User: A tyrosine on a loop of N-alpha-acetyltransferase 40, from Psathyrellaceae fungi, lies against a nanobody's framework in this design. How does the rest fit?

Target sequence: MVGSSLGYDPPAKRDEIFHRLSRFILVYKSPLEEGEAQKLVAYSTFRFDREDEDNVVYCYELQVDEIMRGVGIGRKLMGCLESVAEAYGMDKVMLTNLANEKAFRFYMQCGFKVDESSPSLYGEEVDYEILSKVVSGADL

Starting nanobody: QVQLQESGGGLVQAGGSLRLSCAASGNFFSLALMGWYRQAPGKEREFVAAILLLGGTSYADSVKGRFTISRDNAKNTVYLQMNSLKPEDTAVYYCASGPRRYWGQGTQVTVSS

This is the structural model for those sequences.
Amino acid sequence: MVGSSLGYDPPAKRDEIFHRLSRFILVYKSPLEEGEAQKLVAYSTFRFDREDEDNVVYCYELQVDEIMRGVGIGRKLMGCLESVAEAYGMDKVMLTNLANEKAFRFYMQCGFKVDESSPSLYGEEVDYEILSKVVSGADL
Amino acid sequence: QVQLQESGGGLVQAGGSLRLSCAASGNFFSLALMGWYRQAPGKEREFVAAILLLGGTSYADSVKGRFTISRDNAKNTVYLQMNSLKPEDTAVYYCASGPRRYWGQGTQVTVSS
């Protein structure tokens, strides 16, 4: 069951997004008409973090504007997160999917797997999954 | 190491309310996913609620509409507001940080008829 999209007070959510440890990948669309400003059409927010013995890029938000869906921007954003993880020597990219079937299929298509720590692997009845993708050239 | 300290448990009459708190501290810390679980005597531990860093929430069907999870990220603290309590809510409530890796010692909630 999806929880409320308002989970926190909106000002508190904005403060957490702009927390000093937050990092961003921003995607802008070139304007169609001369003189128009660039439009933000997708973004991801992440942090460098440590989960148990792993150093991770933890993605806690990925958004793609509806008009830009279906052209591979989401997959490119995930690829950027993987490249960042590799560049900074992290072990994997990690995220939590809250009962969102469409997003789950998207992450699986990007090569993510259910992380070994996900509660579902221990028989727990939860409506979320912890997903991850190991970033290592040695395992190709 | 993550350390989790629960508080706010106790004895309460059916229909009453309690607010649980979980303060997180330590050298390593995952705030991306925090949650509450509970275990009644003779039963397996069960999921109650979870909250993501940006406020997305998830609830077990048995508590939806009665319990509210929230967090104060500045204080590294997660809360569980429990309203309309029932005798079947009697359990030890555990705070968890990260995906099942760090647990508190639990706090007893007893709901009397």

Advisor: All structures and outcomes here are computed predictions, not measurements. Numbering runs sequentially along each chain, without an antibody scheme. That tyrosine, the target's Tyr128, meets the binder's Leu33, Tyr37 and Phe47. Nearby, CDR2 leucines cover strand and helix residues, while CDR3 arginines reach acidic side chains. Each mutant is compared with the parent, the best design so far.

User: What does swapping the binder's leucine 52 to serine do in CDR2?

Advisor: It is predicted to be strongly deleterious. Leu52 rests against the target's Thr96 and Leu98, and with serine the binder has no reliable placement. A short, polar side chain probably leaves that nonpolar patch uncovered.

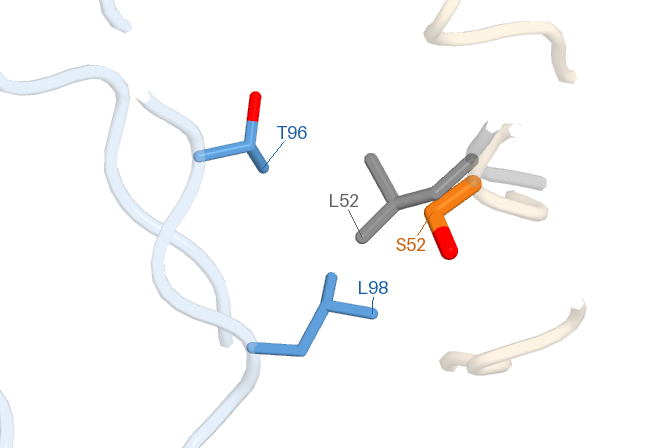
Leucine 52 to serine near the target's Thr96 and Leu98, with the old side chain gray, the new one orange and target residues blue. Each close-up shows one of several predicted models, with close polar atoms joined by dashes; the discussion ignores those that don't recur across predictions.

User: And arginine 101 to lysine, in CDR3?

Advisor: This mutant is inferior by the score. Arg101 forms a salt bridge with the target's Asp52, whereas the lysine version cannot be positioned with confidence. The charge is retained, so arginine's reach or its broad hydrogen-bonding tip may matter.

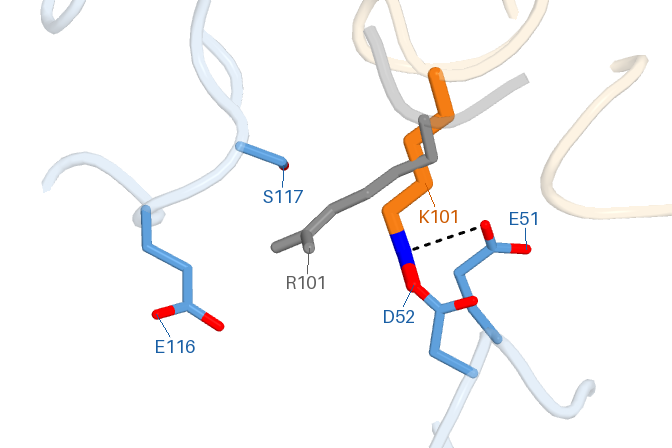
Arginine 101 to lysine beside the target's Glu51 and Asp52.

User: How about leucine 52 to alanine?

Advisor: The swap is predicted to be damaging, though less so than serine, and again the pose is uncertain. Alanine is nonpolar but presumably too short to cover the target's Thr96 and Leu98.

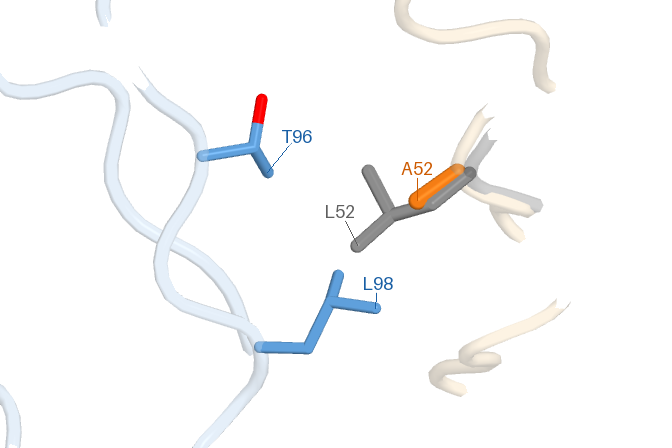
Leucine 52 to alanine, with the target's Thr96 and Leu98.

User: What happens with serine 58 to threonine, in CDR2?

Advisor: It is predicted to be beneficial, and this mutant becomes the parent. Serine hydrogen-bonds to the target's Asp127, while threonine packs against it instead. The added methyl group may give a closer fit that outweighs the lost bond.

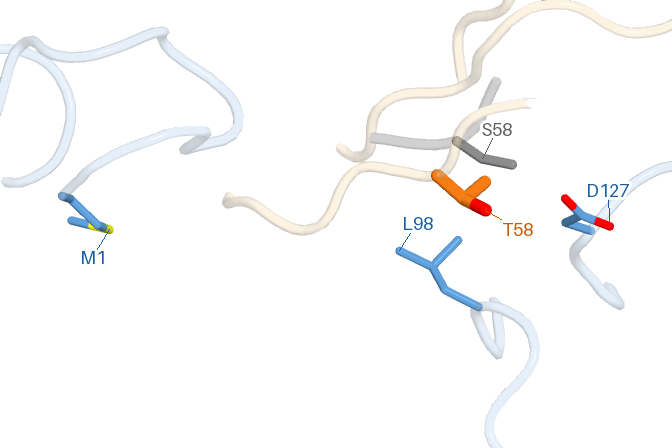
Serine 58 to threonine near the target's Leu98 and Asp127.

User: Next, leucine 54 to glutamate in the same loop?

Advisor: The effect is predicted to be neutral, so the parent stays. Leucine contacts the target's Glu16, Ile17 and Tyr60; glutamate lies against Glu61 in a shifted pose. The binder's Pro99 picks up the target's Tyr58, while its Phe29 leaves the target's Glu51. Repositioning may explain how an acid is accommodated among acids.

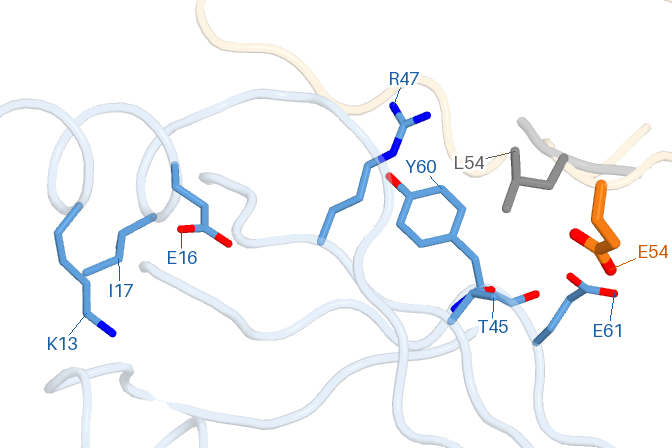
Leucine 54 to glutamate among the target's Glu16, Ile17, Tyr60 and Glu61.

User: What about threonine 58 to phenylalanine?

Advisor: By the score it is far inferior. Threonine fits against the target's Asp127, but phenylalanine yields no dependable pose. Next to that charged loop residue, a large hydrophobic ring probably lacks both room and a suitable partner.

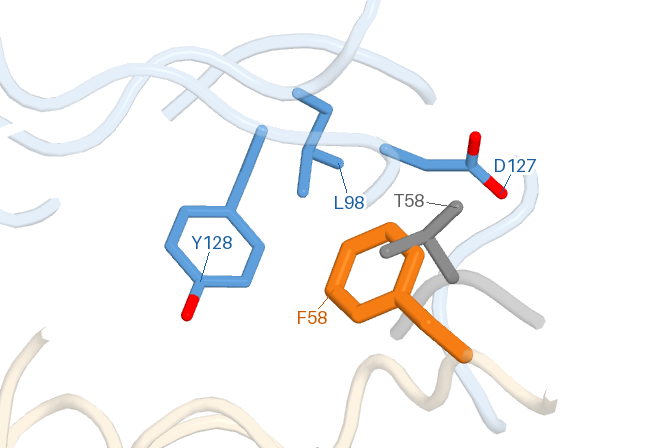
Threonine 58 to phenylalanine beside the target's Asp127 and Tyr128.

User: And arginine 101 to valine?

Advisor: This is predicted to be highly damaging. In the current parent, Arg101 lies on the target's Pro119 and forms its salt bridge with Glu124. With valine, the complex is poorly defined. Losing both length and charge plausibly explains why it fares worse than lysine did.

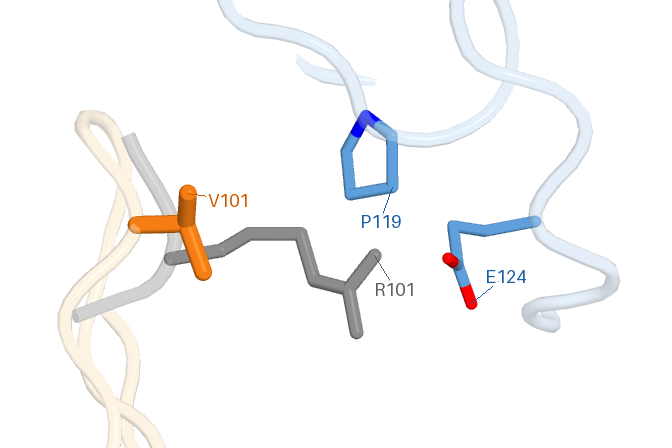
Arginine 101 to valine, overlaid on the parent's pose near the target's Pro119 and Glu124.

User: In CDR1, how does phenylalanine 29 to tyrosine fare?

Advisor: The mutant is superior by the score and takes over as parent. Tyrosine keeps the backbone hydrogen bond to the target's Asp49 and the packing against Asp49 and Glu51, and it also reaches Val56 and Met94. A hydroxyl-tipped ring seems suited to this partly polar, partly greasy surface.

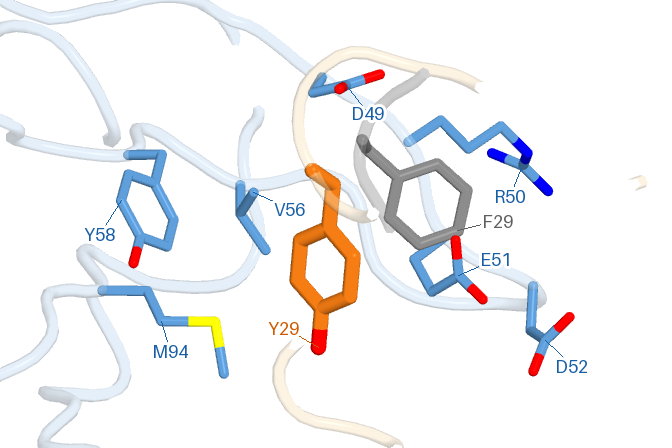
Phenylalanine 29 to tyrosine, with the target's Asp49, Glu51, Val56 and Met94.

User: What follows from leucine 33 to alanine, also in CDR1?

Advisor: It is predicted to be deleterious. Leucine spans the target's Thr96 and Tyr128, but alanine keeps only Thr96. The pose moves, separating the binder's Pro99 from the target's Met94 and breaking Arg101's salt bridge to the target's Glu124. Leucine's bulk may help hold CDR3 in register.

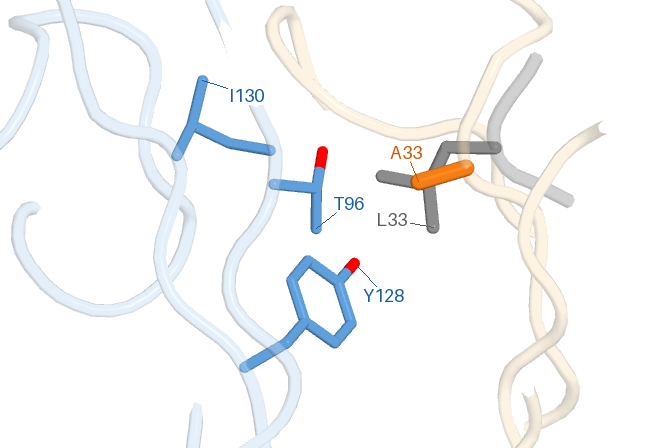
Leucine 33 to alanine near the target's Thr96 and Tyr128.

User: How about arginine 100 to methionine, in CDR3?

Advisor: The swap is predicted to be severely damaging. In this parent, Arg100 makes salt bridges with the target's Asp52 and Asp54; the methionine mutant has no trustworthy placement. Methionine is long but uncharged, suggesting that this acidic patch needs a positive partner.

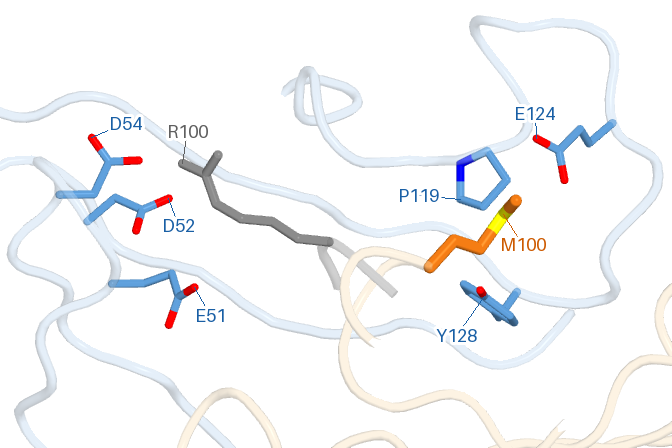
Arginine 100 to methionine, overlaid on the parent's pose beside the target's Asp52 and Asp54.

User: And its neighbor, proline 99 to leucine?

Advisor: That mutant is markedly inferior by the score. Proline sits against the target's Met94 and Ile130, while leucine keeps Ile130 and trades Met94 for Ser117. The binder's Phe47 and Arg101 also lose touch with the target's Asp127 and Pro119, respectively. Proline's compact ring may set the loop's shape.

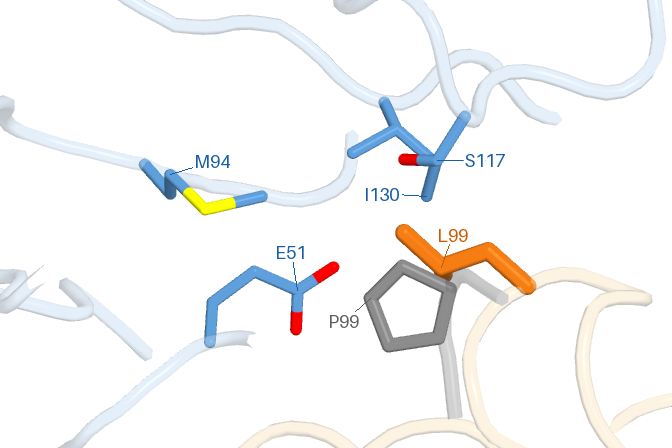
Proline 99 to leucine among the target's Met94, Ser117 and Ile130.

User: What does leucine 33 to serine do?

Advisor: It is predicted to be strongly deleterious. Where leucine packs against the target's Thr96 and Tyr128, serine only grazes Thr96 and Ile130. As at position 52, serine fares worse than alanine, so polarity probably compounds the loss of bulk.

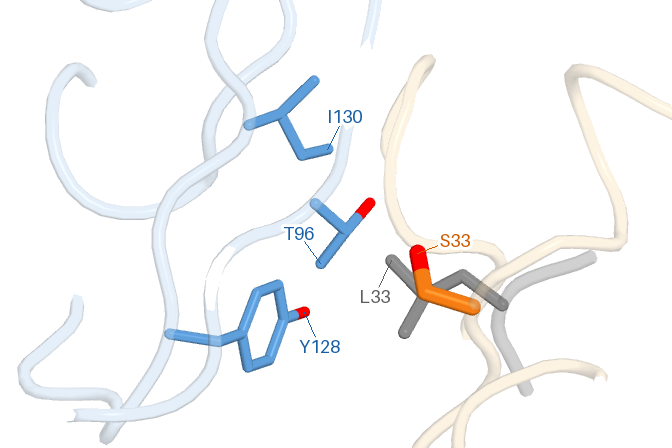
Leucine 33 to serine, with the target's Thr96, Tyr128 and Ile130.

User: What about leucine 52 to tyrosine?

Advisor: The score places it as far inferior. No convincing pose replaces leucine's fit against the target's Thr96 and Leu98. With smaller residues also losing, this spot appears to suit a medium-sized aliphatic side chain.

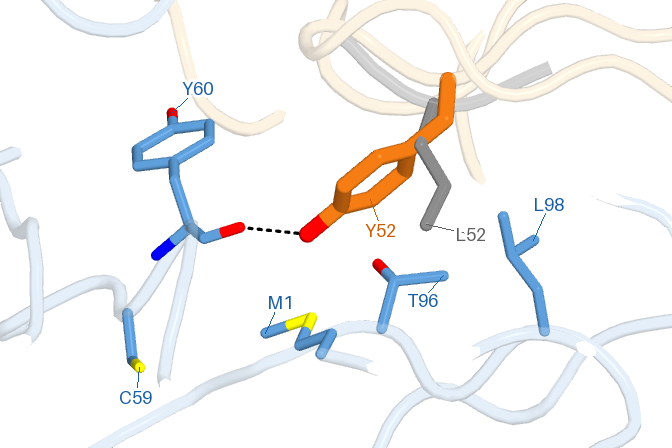
Leucine 52 to tyrosine near the target's Tyr60, Thr96 and Leu98.

User: And alanine 32 to proline, in CDR1?

Advisor: This swap is predicted to be advantageous, giving a new parent. Alanine touches the target's Tyr58; proline contacts both Tyr58 and Tyr60. As the pose shifts, the binder's Ser30 hydrogen-bonds to the target's Arg47, and its Arg71 and Pro99 meet the target's Leu6 and Glu51, respectively. The binder's Leu54 leaves the target's Lys13, and Arg100 gives up the salt bridge to the target's Asp54. Proline often packs well on aromatic rings and may also stiffen CDR1.

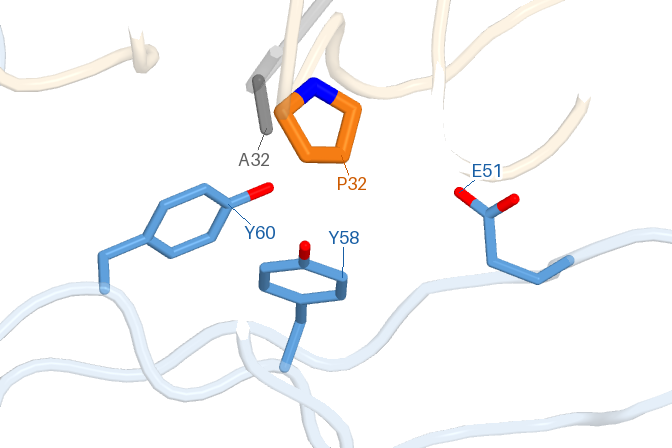
Alanine 32 to proline beside the target's Tyr58 and Tyr60.

User: How does isoleucine 51 to histidine fare, in CDR2?

Advisor: It is predicted to be damaging. Isoleucine only brushes the target's Leu6, and histidine makes no lasting target contact. The binder's Arg71 loses Leu6, although its Ser30 and Leu54 gain the target's Asp49 and Thr45, respectively. These contacts do not clearly explain the result; isoleucine may support the nanobody's own fold.

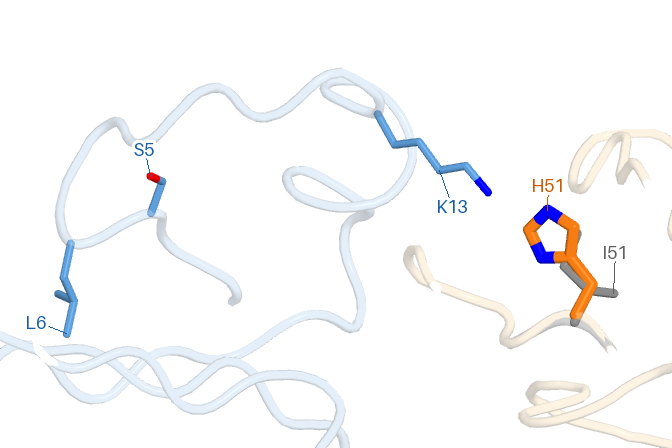
Isoleucine 51 to histidine near the target's Ser5 and Leu6.

User: And proline 32 to phenylalanine?

Advisor: The mutant is greatly inferior by the score. Phenylalanine still contacts the target's Tyr58 and Tyr60, and the binder's Asn27 and Phe28 gain contacts. However, the binder's Ser30, Leu53 and Arg71 lose the target's Arg47, Tyr60 and Leu6, respectively. The larger ring probably displaces its neighbors, so keeping the same partners is not enough.

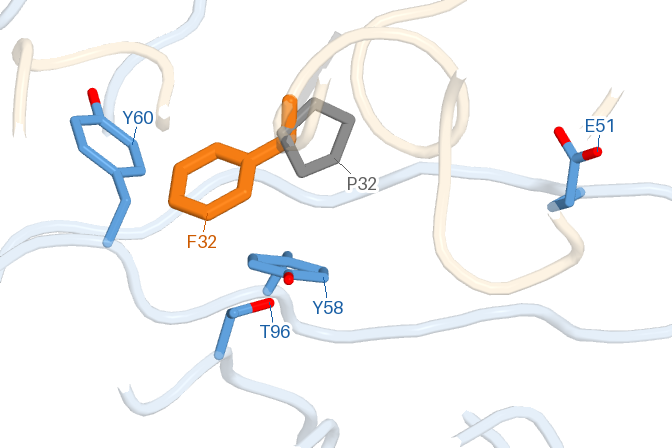
Proline 32 to phenylalanine, with the target's Tyr58 and Tyr60.

User: Which design comes out best overall?

Advisor: The one carrying serine 58 to threonine, phenylalanine 29 to tyrosine and alanine 32 to proline. It is far superior to the start by the score, with a confidently predicted interface. In this model its Tyr29 rests on the target's Asp49 and Arg50.

Final nanobody: QVQLQESGGGLVQAGGSLRLSCAASGNFYSLPLMGWYRQAPGKEREFVAAILLLGGTTYADSVKGRFTISRDNAKNTVYLQMNSLKPEDTAVYYCASGPRRYWGQGTQVTVSS

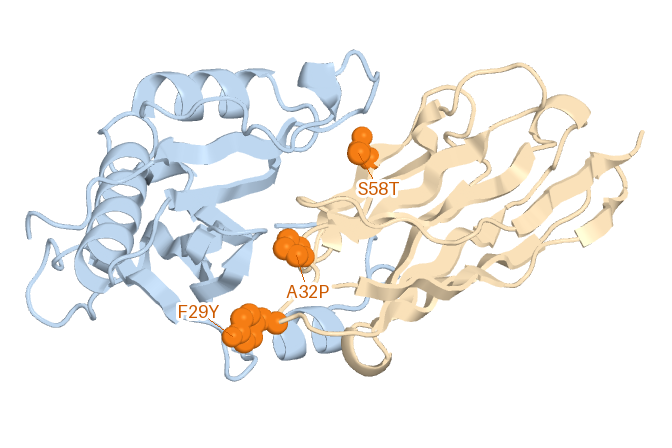
The whole final complex, with the target pale blue, the binder pale orange and side chains that differ from the start as orange spheres.

User: What does this target want from a binder?

Advisor: The predictions favor a closely fitted nonpolar center, with leucines at binder positions 33 and 52 covering the target's Tyr128, Thr96 and Leu98. They favor proline at 32 against the target's Tyr58 and Tyr60, and proline at 99 against its Met94 and Ile130. Around that center, they prefer arginines at 100 and 101 for the target's Asp52 and Glu124, tyrosine at 29 by its Asp49, and threonine at 58 by its Asp127.

Position 54 tolerates glutamate as well as leucine, while isoleucine is preferred to histidine at 51. The predictions argue against small or polar residues at 33 and 52, aromatic rings at 32, 52 and 58, leucine at 99, and losing either CDR3 arginine, even to lysine at 101.